The starting design is a nanobody (VHH) that sits along a strand and the neighbouring helices of its target, an OmpA-like domain-containing protein from Burkholderiales. Every structure and outcome here is computed, and none comes from a binding experiment.

Target: MIVVEGHADRLGSTAYNQTLSLQRADAVKAYLVTSGGFDPAKVTTAGKGETAPTTKPEDCQASLHQAALRLCLQPDRRVDVEVNGTR

Starting design: QVQLQESGGGSVQAGGSLRLSCVASGSFSSINQIDWYRQAPGKQRELVAGITSGGRTNYGDFVKGRFTISRDNAKNTVYLQMDSLKPEDTAVYYCAAYLRRSPNSLTVYWGHGTQVTVSS

This is the structural model for those sequences.
Amino acid sequence: MIVVEGHADRLGSTAYNQTLSLQRADAVKAYLVTSGGFDPAKVTTAGKGETAPTTKPEDCQASLHQAALRLCLQPDRRVDVEVNGTR
Amino acid sequence: QVQLQESGGGSVQAGGSLRLSCVASGSFSSINQIDWYRQAPGKQRELVAGITSGGRTNYGDFVKGRFTISRDNAKNTVYLQMDSLKPEDTAVYYCAAYLRRSPNSLTVYWGHGTQVTVSS
Repeated sequence: MIVVEGHADRLGSTAYNQTLSLQRADAVKAYLVTSGGFDPAKVTTAGKGETAPTTKPEDCQASLHQAALRLCLQPDRRVDVEVNGTR
Repeated sequence: QVQLQESGGGSVQAGGSLRLSCVASGSFSSINQIDWYRQAPGKQRELVAGITSGGRTNYGDFVKGRFTISRDNAKNTVYLQMDSLKPEDTAVYYCAAYLRRSPNSLTVYWGHGTQVTVSS
């Protein structure tokens, strides 16, 4: 079983970020199935929106210039993949 | 931490060419693979091309030899040369960097994206 969990940074609406995070997870699943040969029934996707950031609010403050803020939030634009059990 | 920045997008007429760049910084030596994905409005995000740290490449079926991915390790940059562009190539193009965290886990970091628009 492979668990694919999508995430987004906090920019944008919650609804937008939920959709985006799932889209990211689904893209990685498609890669794992097509290029990695994994059974799609053994790969699950979930979207977490912006609810599980790895960056700290105090490090990426809204007062930053727009381009700098986007770069600061880069680590939150991610998909985490965990391989569990048999596969 | 990996930081990704795409550039090189823009507008071009059908049959034209563009070269996208993805600059990866921070923990670049830890990156196992960098891919380009694209997403058009209302469509799923799809793989365009990928390149491993050792230089092995792969391409989505729709590419049909029109695009070339390459890597310059000295500059921490991956390029996507896109030739013979068609209106259906219009999309936001994202780079994605794959970092293994353990034998059983990896993280994929996503760039912000760069718009490519191909006019008929």

Numbering runs sequentially along each chain, without an antibody scheme. The binder's CDR3 pairs with the target strand, its Asn104, Leu106 and Val108 making backbone hydrogen bonds to target Val83, Val81 and Val79. Framework Trp110 extends this pairing to target Arg77 and rests against target Arg24 and Ala27. Further along that helix, target Tyr31 meets the binder's Gln33 and Tyr98. Each round modifies the working design, the best so far.

## Round 1: D35Y and T107L

Together, D35Y in CDR1 and T107L in CDR3 give a far poorer predicted binder. Binder Asp35 only grazes target Tyr31, whereas Thr107 lies against target Arg78 and hydrogen-bonds to Asp80. Leucine cannot make that bond, but the variant has no reliable pose, and neither substitution can be blamed alone.

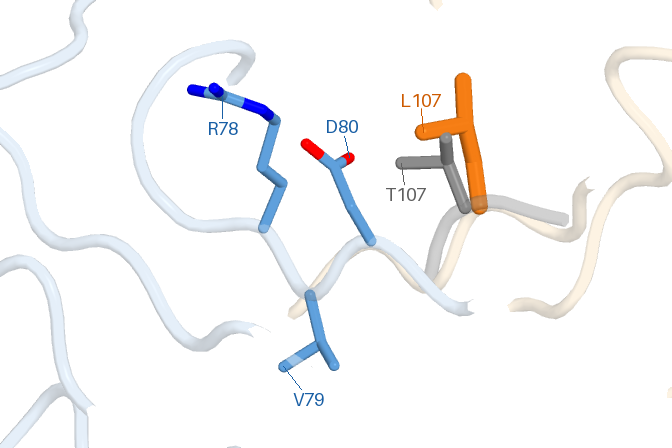
T107L is shown beside target Arg78, Val79 and Asp80, with the old side chain gray, the new one orange and the target blue. Here and below, any dashes link polar atoms that lie close in one sampled model; some don't hold up in repeat predictions, and the text doesn't count them.

## Round 2: T107F

With T107F alone, the design is much less likely to bind, by the model. Phenylalanine rests on target Asp80, giving up threonine's hydrogen bond and its contact with target Arg78. A large ring probably fits poorly on this charged face of the strand.

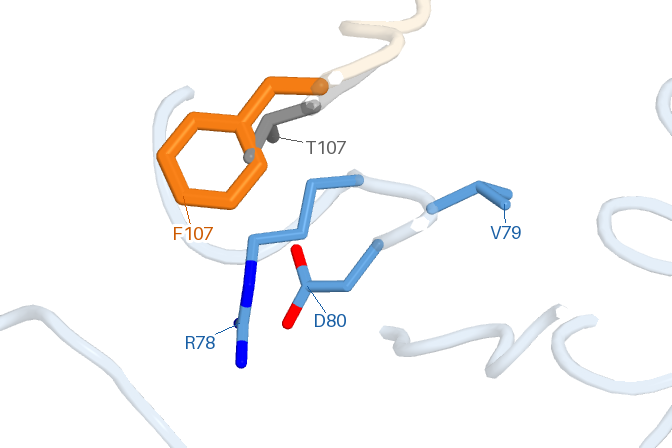
T107F is shown with target Arg78, Val79 and Asp80.

## Round 3: R101Y and T107I

Pairing R101Y with T107I makes a much poorer predicted binder. In CDR3, Arg101 has no consistent target contact, while Thr107 meets target Arg78 and Asp80. Isoleucine's extra bulk is therefore a suspect, though the variant cannot be placed with confidence.

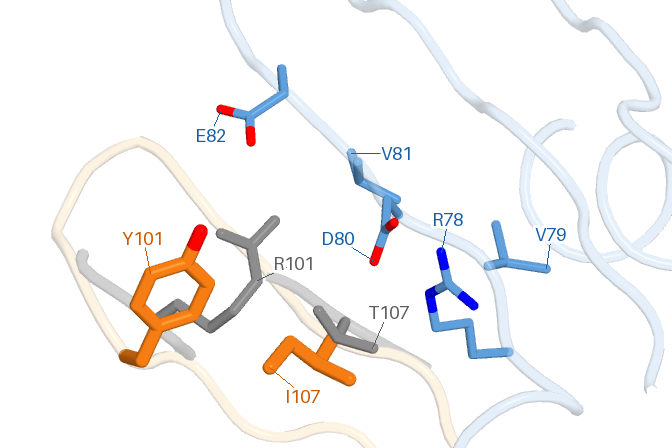
R101Y and T107I are overlaid on the earlier pose, along target Arg78 to Glu82.

## Round 4: L106I

L106I yields a better predicted binder, which becomes the working design. This CDR3 residue keeps its backbone bond to target Val81 but no longer packs against it, and binder Trp110 loses a hydrogen bond to target Arg77. These contacts do not explain the gain; possibly the beta-branched isoleucine favors the extended shape needed for strand pairing.

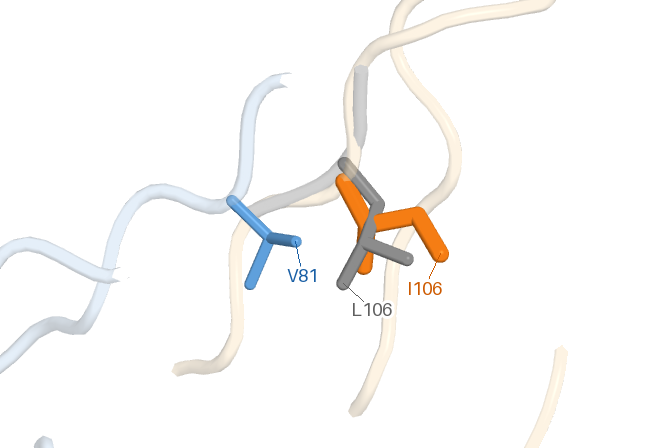
L106I is shown beside target Val81.

## Round 5: Q33E and S105R

Adding Q33E and S105R makes binding more likely, by the model, and both are carried forward. In CDR1, Glu33 preserves the hydrogen bond to target Tyr31. In CDR3, Arg105 settles against target Glu82, which serine only brushes, and CDR2 Asn58 gains a hydrogen bond to target Ser35. Attraction between arginine and glutamate may help, but the substitutions are not tested separately.

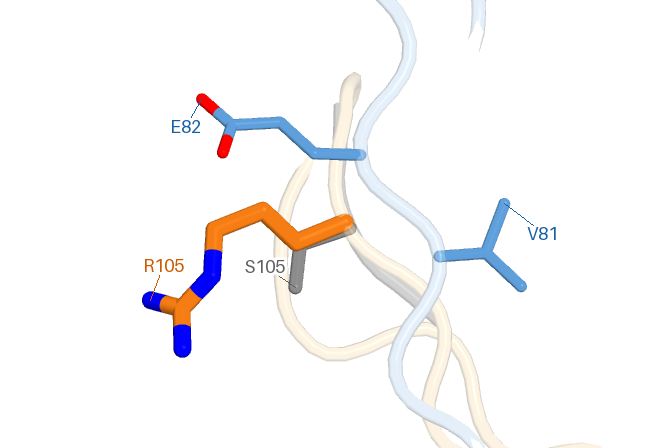
S105R is shown with target Val81 and Glu82.

## Round 6: E33A and I106L

The combination of E33A and I106L is a poorer predicted binder. Alanine drops the hydrogen bond to target Tyr31, and the bond to target Ser35 also goes, although leucine regains packing on target Val81. Reversing round 4 plausibly contributes, so the cost of alanine itself is uncertain.

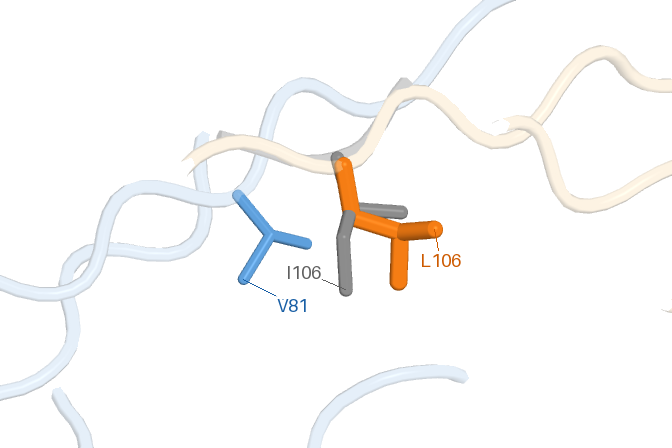
I106L is shown next to target Val81.

## Round 7: N104T and R105S

N104T with R105S leaves the design far less likely to bind, by the model. In the working design, these CDR3 residues lie against target Val83 and Glu82 respectively. Changing both may loosen that end of the pairing, but no dependable pose emerges to show it.

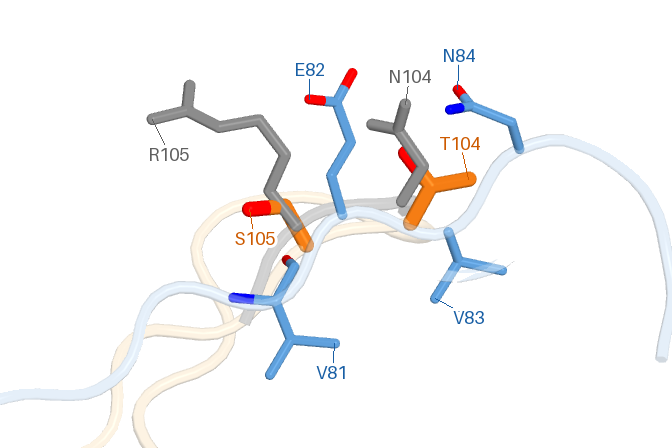
N104T and R105S are overlaid on the earlier pose, along target Val81 to Asn84.

## Round 8: E33I and Y98W

After E33I and Y98W, predicted binding is about the same, and the working design stands. Isoleucine replaces the hydrogen bond to target Tyr31 with nonpolar contact, and binder Asp35 now meets that ring too. In CDR3, tryptophan touches target Val28 and Leu32 as well as Tyr31. The extra packing may simply offset the lost bond.

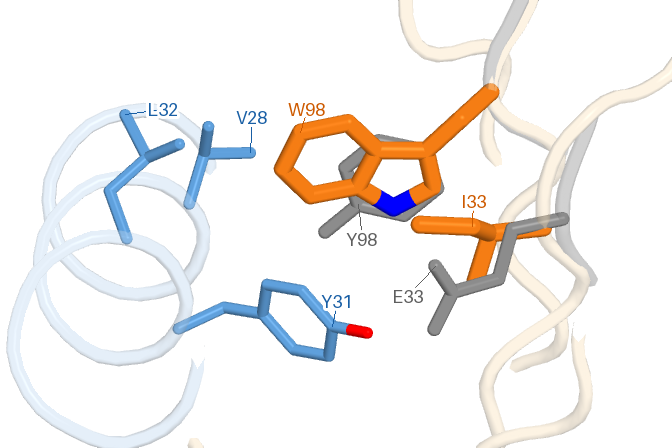
E33I and Y98W are shown with target Val28, Tyr31 and Leu32.

## Round 9: I106F and Y109N

I106F and Y109N, both in CDR3, produce a far poorer predicted binder. Phenylalanine keeps the backbone bond to target Val81, but asparagine scarcely reaches target Pro75 and Arg78, which tyrosine covers. Binder Gln3 also loses its bond to the backbone of target Leu71, and binder Asn104 its packing on target Val83. Removing the tyrosine ring is a plausible cause, though not an isolated one.

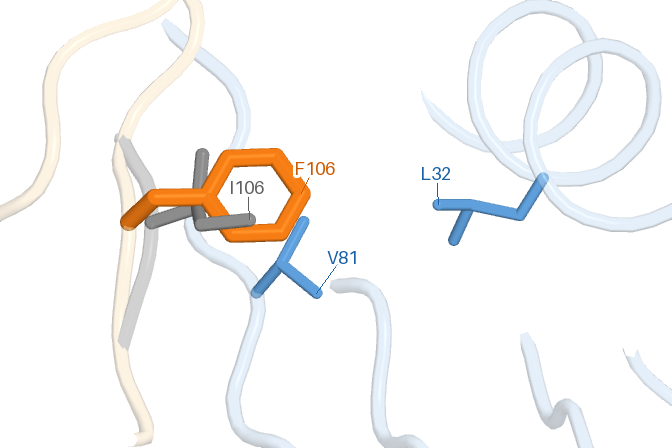
I106F is shown with target Leu32 and Val81.

## Round 10: N104R

The N104R variant is about as likely to bind as the working design, by the model, and is not kept. Arginine preserves both the backbone bond and the packing at target Val83, perhaps through its flexible stem. Elsewhere, binder Gln3 gains contact with target Leu71, while the bond to target Ser35 disappears.

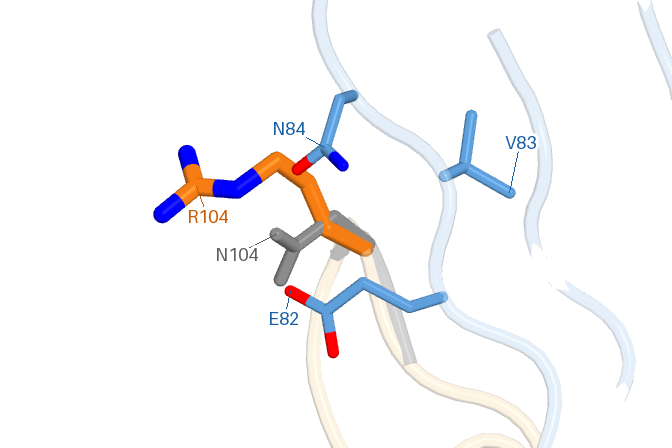
N104R is shown beside target Glu82, Val83 and Asn84.

## Round 11: N58D and N104Y

Combining N58D with N104Y results in a much poorer predicted binder. The original asparagines bond to target Ser35 and, through the backbone, Val83. Either the new charge in CDR2 or the ring in CDR3 could be responsible, and the pose is too uncertain to tell.

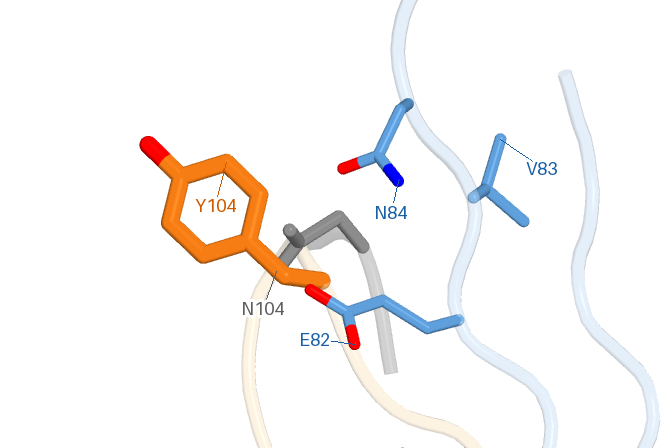
N104Y is overlaid on the earlier pose, near target Glu82, Val83 and Asn84.

## Round 12: R105L and V108W

With R105L and V108W, binding is far less likely, by the model. Leucine removes the positive charge beside target Glu82, and tryptophan replaces a compact valine that faces the helix at target Val28. Crowding there is a reasonable guess, with no trustworthy pose to support it.

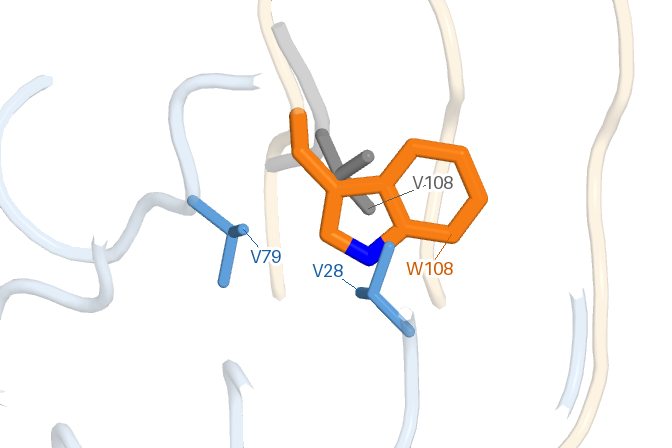
V108W is overlaid on the earlier pose, near target Val28 and Val79.

## Round 13: R105L and V108F

R105L paired with V108F is also a far poorer predicted binder. Phenylalanine keeps valine's contacts with target Val28 and Val79 and adds Tyr31 and Val81, while leucine meets target Asp80 instead of Glu82. Binder Trp110 regains a bond to target Arg77, but binder Asn58, Tyr98 and Asn104 all lose contacts. The ring may displace its neighbours, although both variants at 108 also lack binder Arg105.

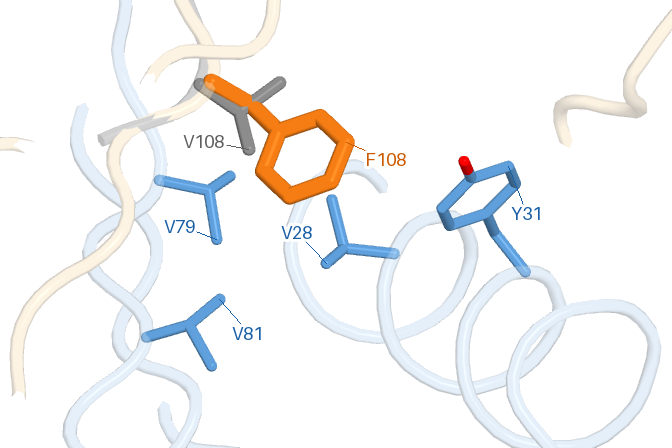
V108F is shown among target Val28, Tyr31, Val79 and Val81.

## Round 14: T107S and Y109R

Introducing T107S and Y109R makes the design much less likely to bind, by the model. Both original residues lean on target Arg78. Serine lacks threonine's methyl group, and arginine could be repelled by that target residue, but without a credible pose both ideas remain conjecture.

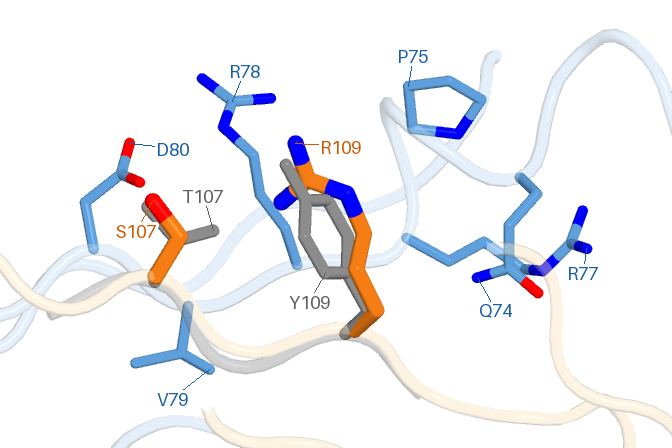
T107S and Y109R are overlaid on the earlier pose, near target Pro75, Arg78 and Asp80.

## Round 15: T107A

On its own, T107A gives a far poorer predicted binder. Alanine loses the packing on target Arg78 and the hydrogen bond to Asp80, and the bond to target Ser35 also goes. A lone methyl group seems too little for this strand position.

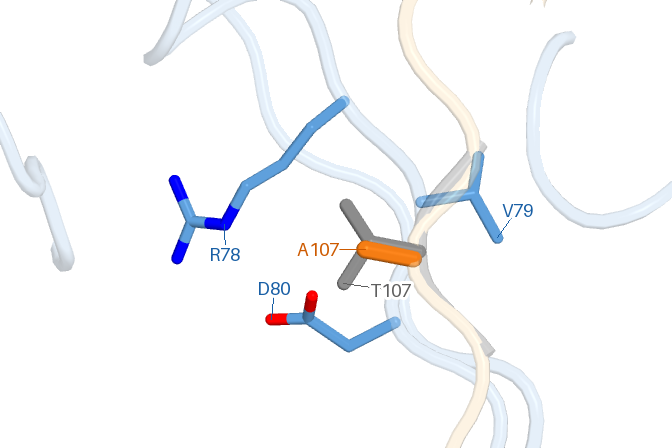
T107A is shown with target Arg78, Val79 and Asp80.

## Round 16: T107V

T107V leaves predicted binding essentially unchanged, so threonine stays. Valine loses the same interactions as alanine, so contacts do not explain the difference between them. Because valine shares threonine's size and beta-branching, shape probably matters more here than the hydrogen bond to target Asp80.

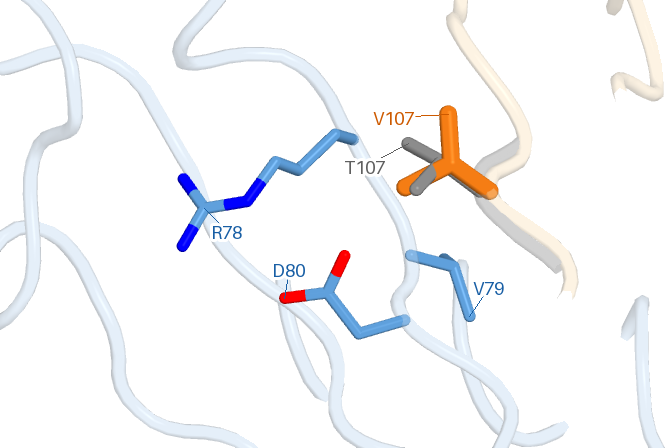
T107V is shown beside target Arg78, Val79 and Asp80.

## Round 17: N104F

The single substitution N104F makes binding far less likely, by the model. The backbone bond to target Val83 survives, but the packing against it is lost. Since arginine is tolerated, the difficulty is probably the rigid, nonpolar ring more than size alone.

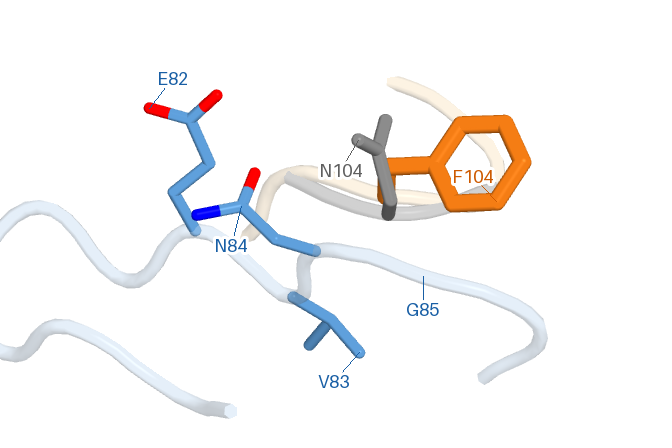
N104F is shown along target Glu82 to Gly85.

## Round 18: D35N and Y98L

D35N and Y98L together make a better predicted binder, and both are kept. Like the residues they replace, asparagine skims target Tyr31 and leucine rests against it. Binder Ile106 now packs against target Val81, while the bond to target Ser35 is lost. Removing a charge and trimming a ring may let the surfaces settle together, but neither substitution can take sole credit.

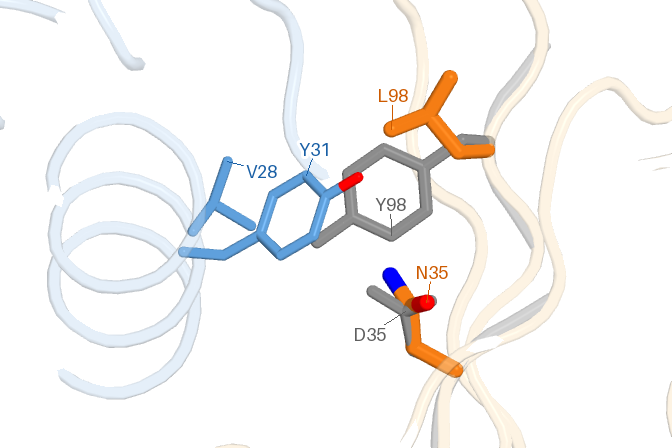
D35N and Y98L are shown with target Val28 and Tyr31.

## The final design and what the target favors

The best design overall carries Q33E, D35N, Y98L, S105R and L106I. It is a far better predicted binder than the starting design, with a confidently modelled interface.

Final design: QVQLQESGGGSVQAGGSLRLSCVASGSFSSINEINWYRQAPGKQRELVAGITSGGRTNYGDFVKGRFTISRDNAKNTVYLQMDSLKPEDTAVYYCAALLRRSPNRITVYWGHGTQVTVSS

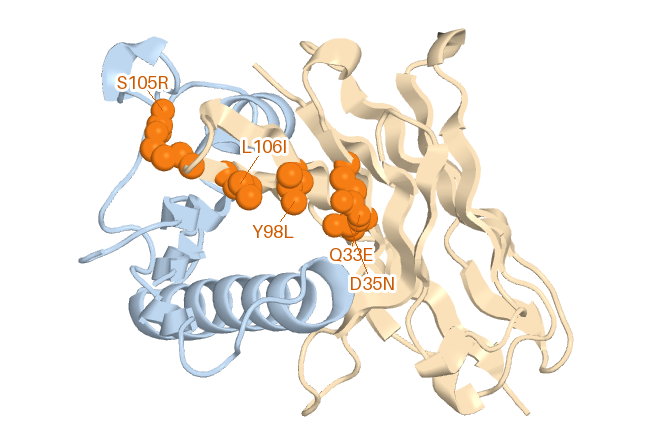
The final complex is shown with the target pale blue, the binder pale orange and side chains that differ from the start as orange spheres.

The predictions favor a CDR3 that pairs its backbone with target Val79, Val81 and Val83, supported by binder Tyr109 over target Pro75 and Arg78 and by binder Trp110 between helix and strand. They prefer beta-branched residues along this stretch of the binder: isoleucine at 106, threonine or valine at 107 and, less certainly, valine at 108. Binder position 104 accepts asparagine or arginine. Around target Tyr31, the favored combination is binder Glu33 for hydrogen bonding, neutral Asn35 and nonpolar Leu98. These and binder Arg105 are supported only by paired substitutions, and Arg105 is not among the final design's steady contacts.

The clearest choices to avoid in the binder are alanine or phenylalanine at 107 and phenylalanine at 104. Aromatics at 108 and replacements for Tyr109 also fare badly, though only tested alongside other changes. The hydrogen bond to target Ser35 appears dispensable, and added contacts alone do not ensure a better predicted binder.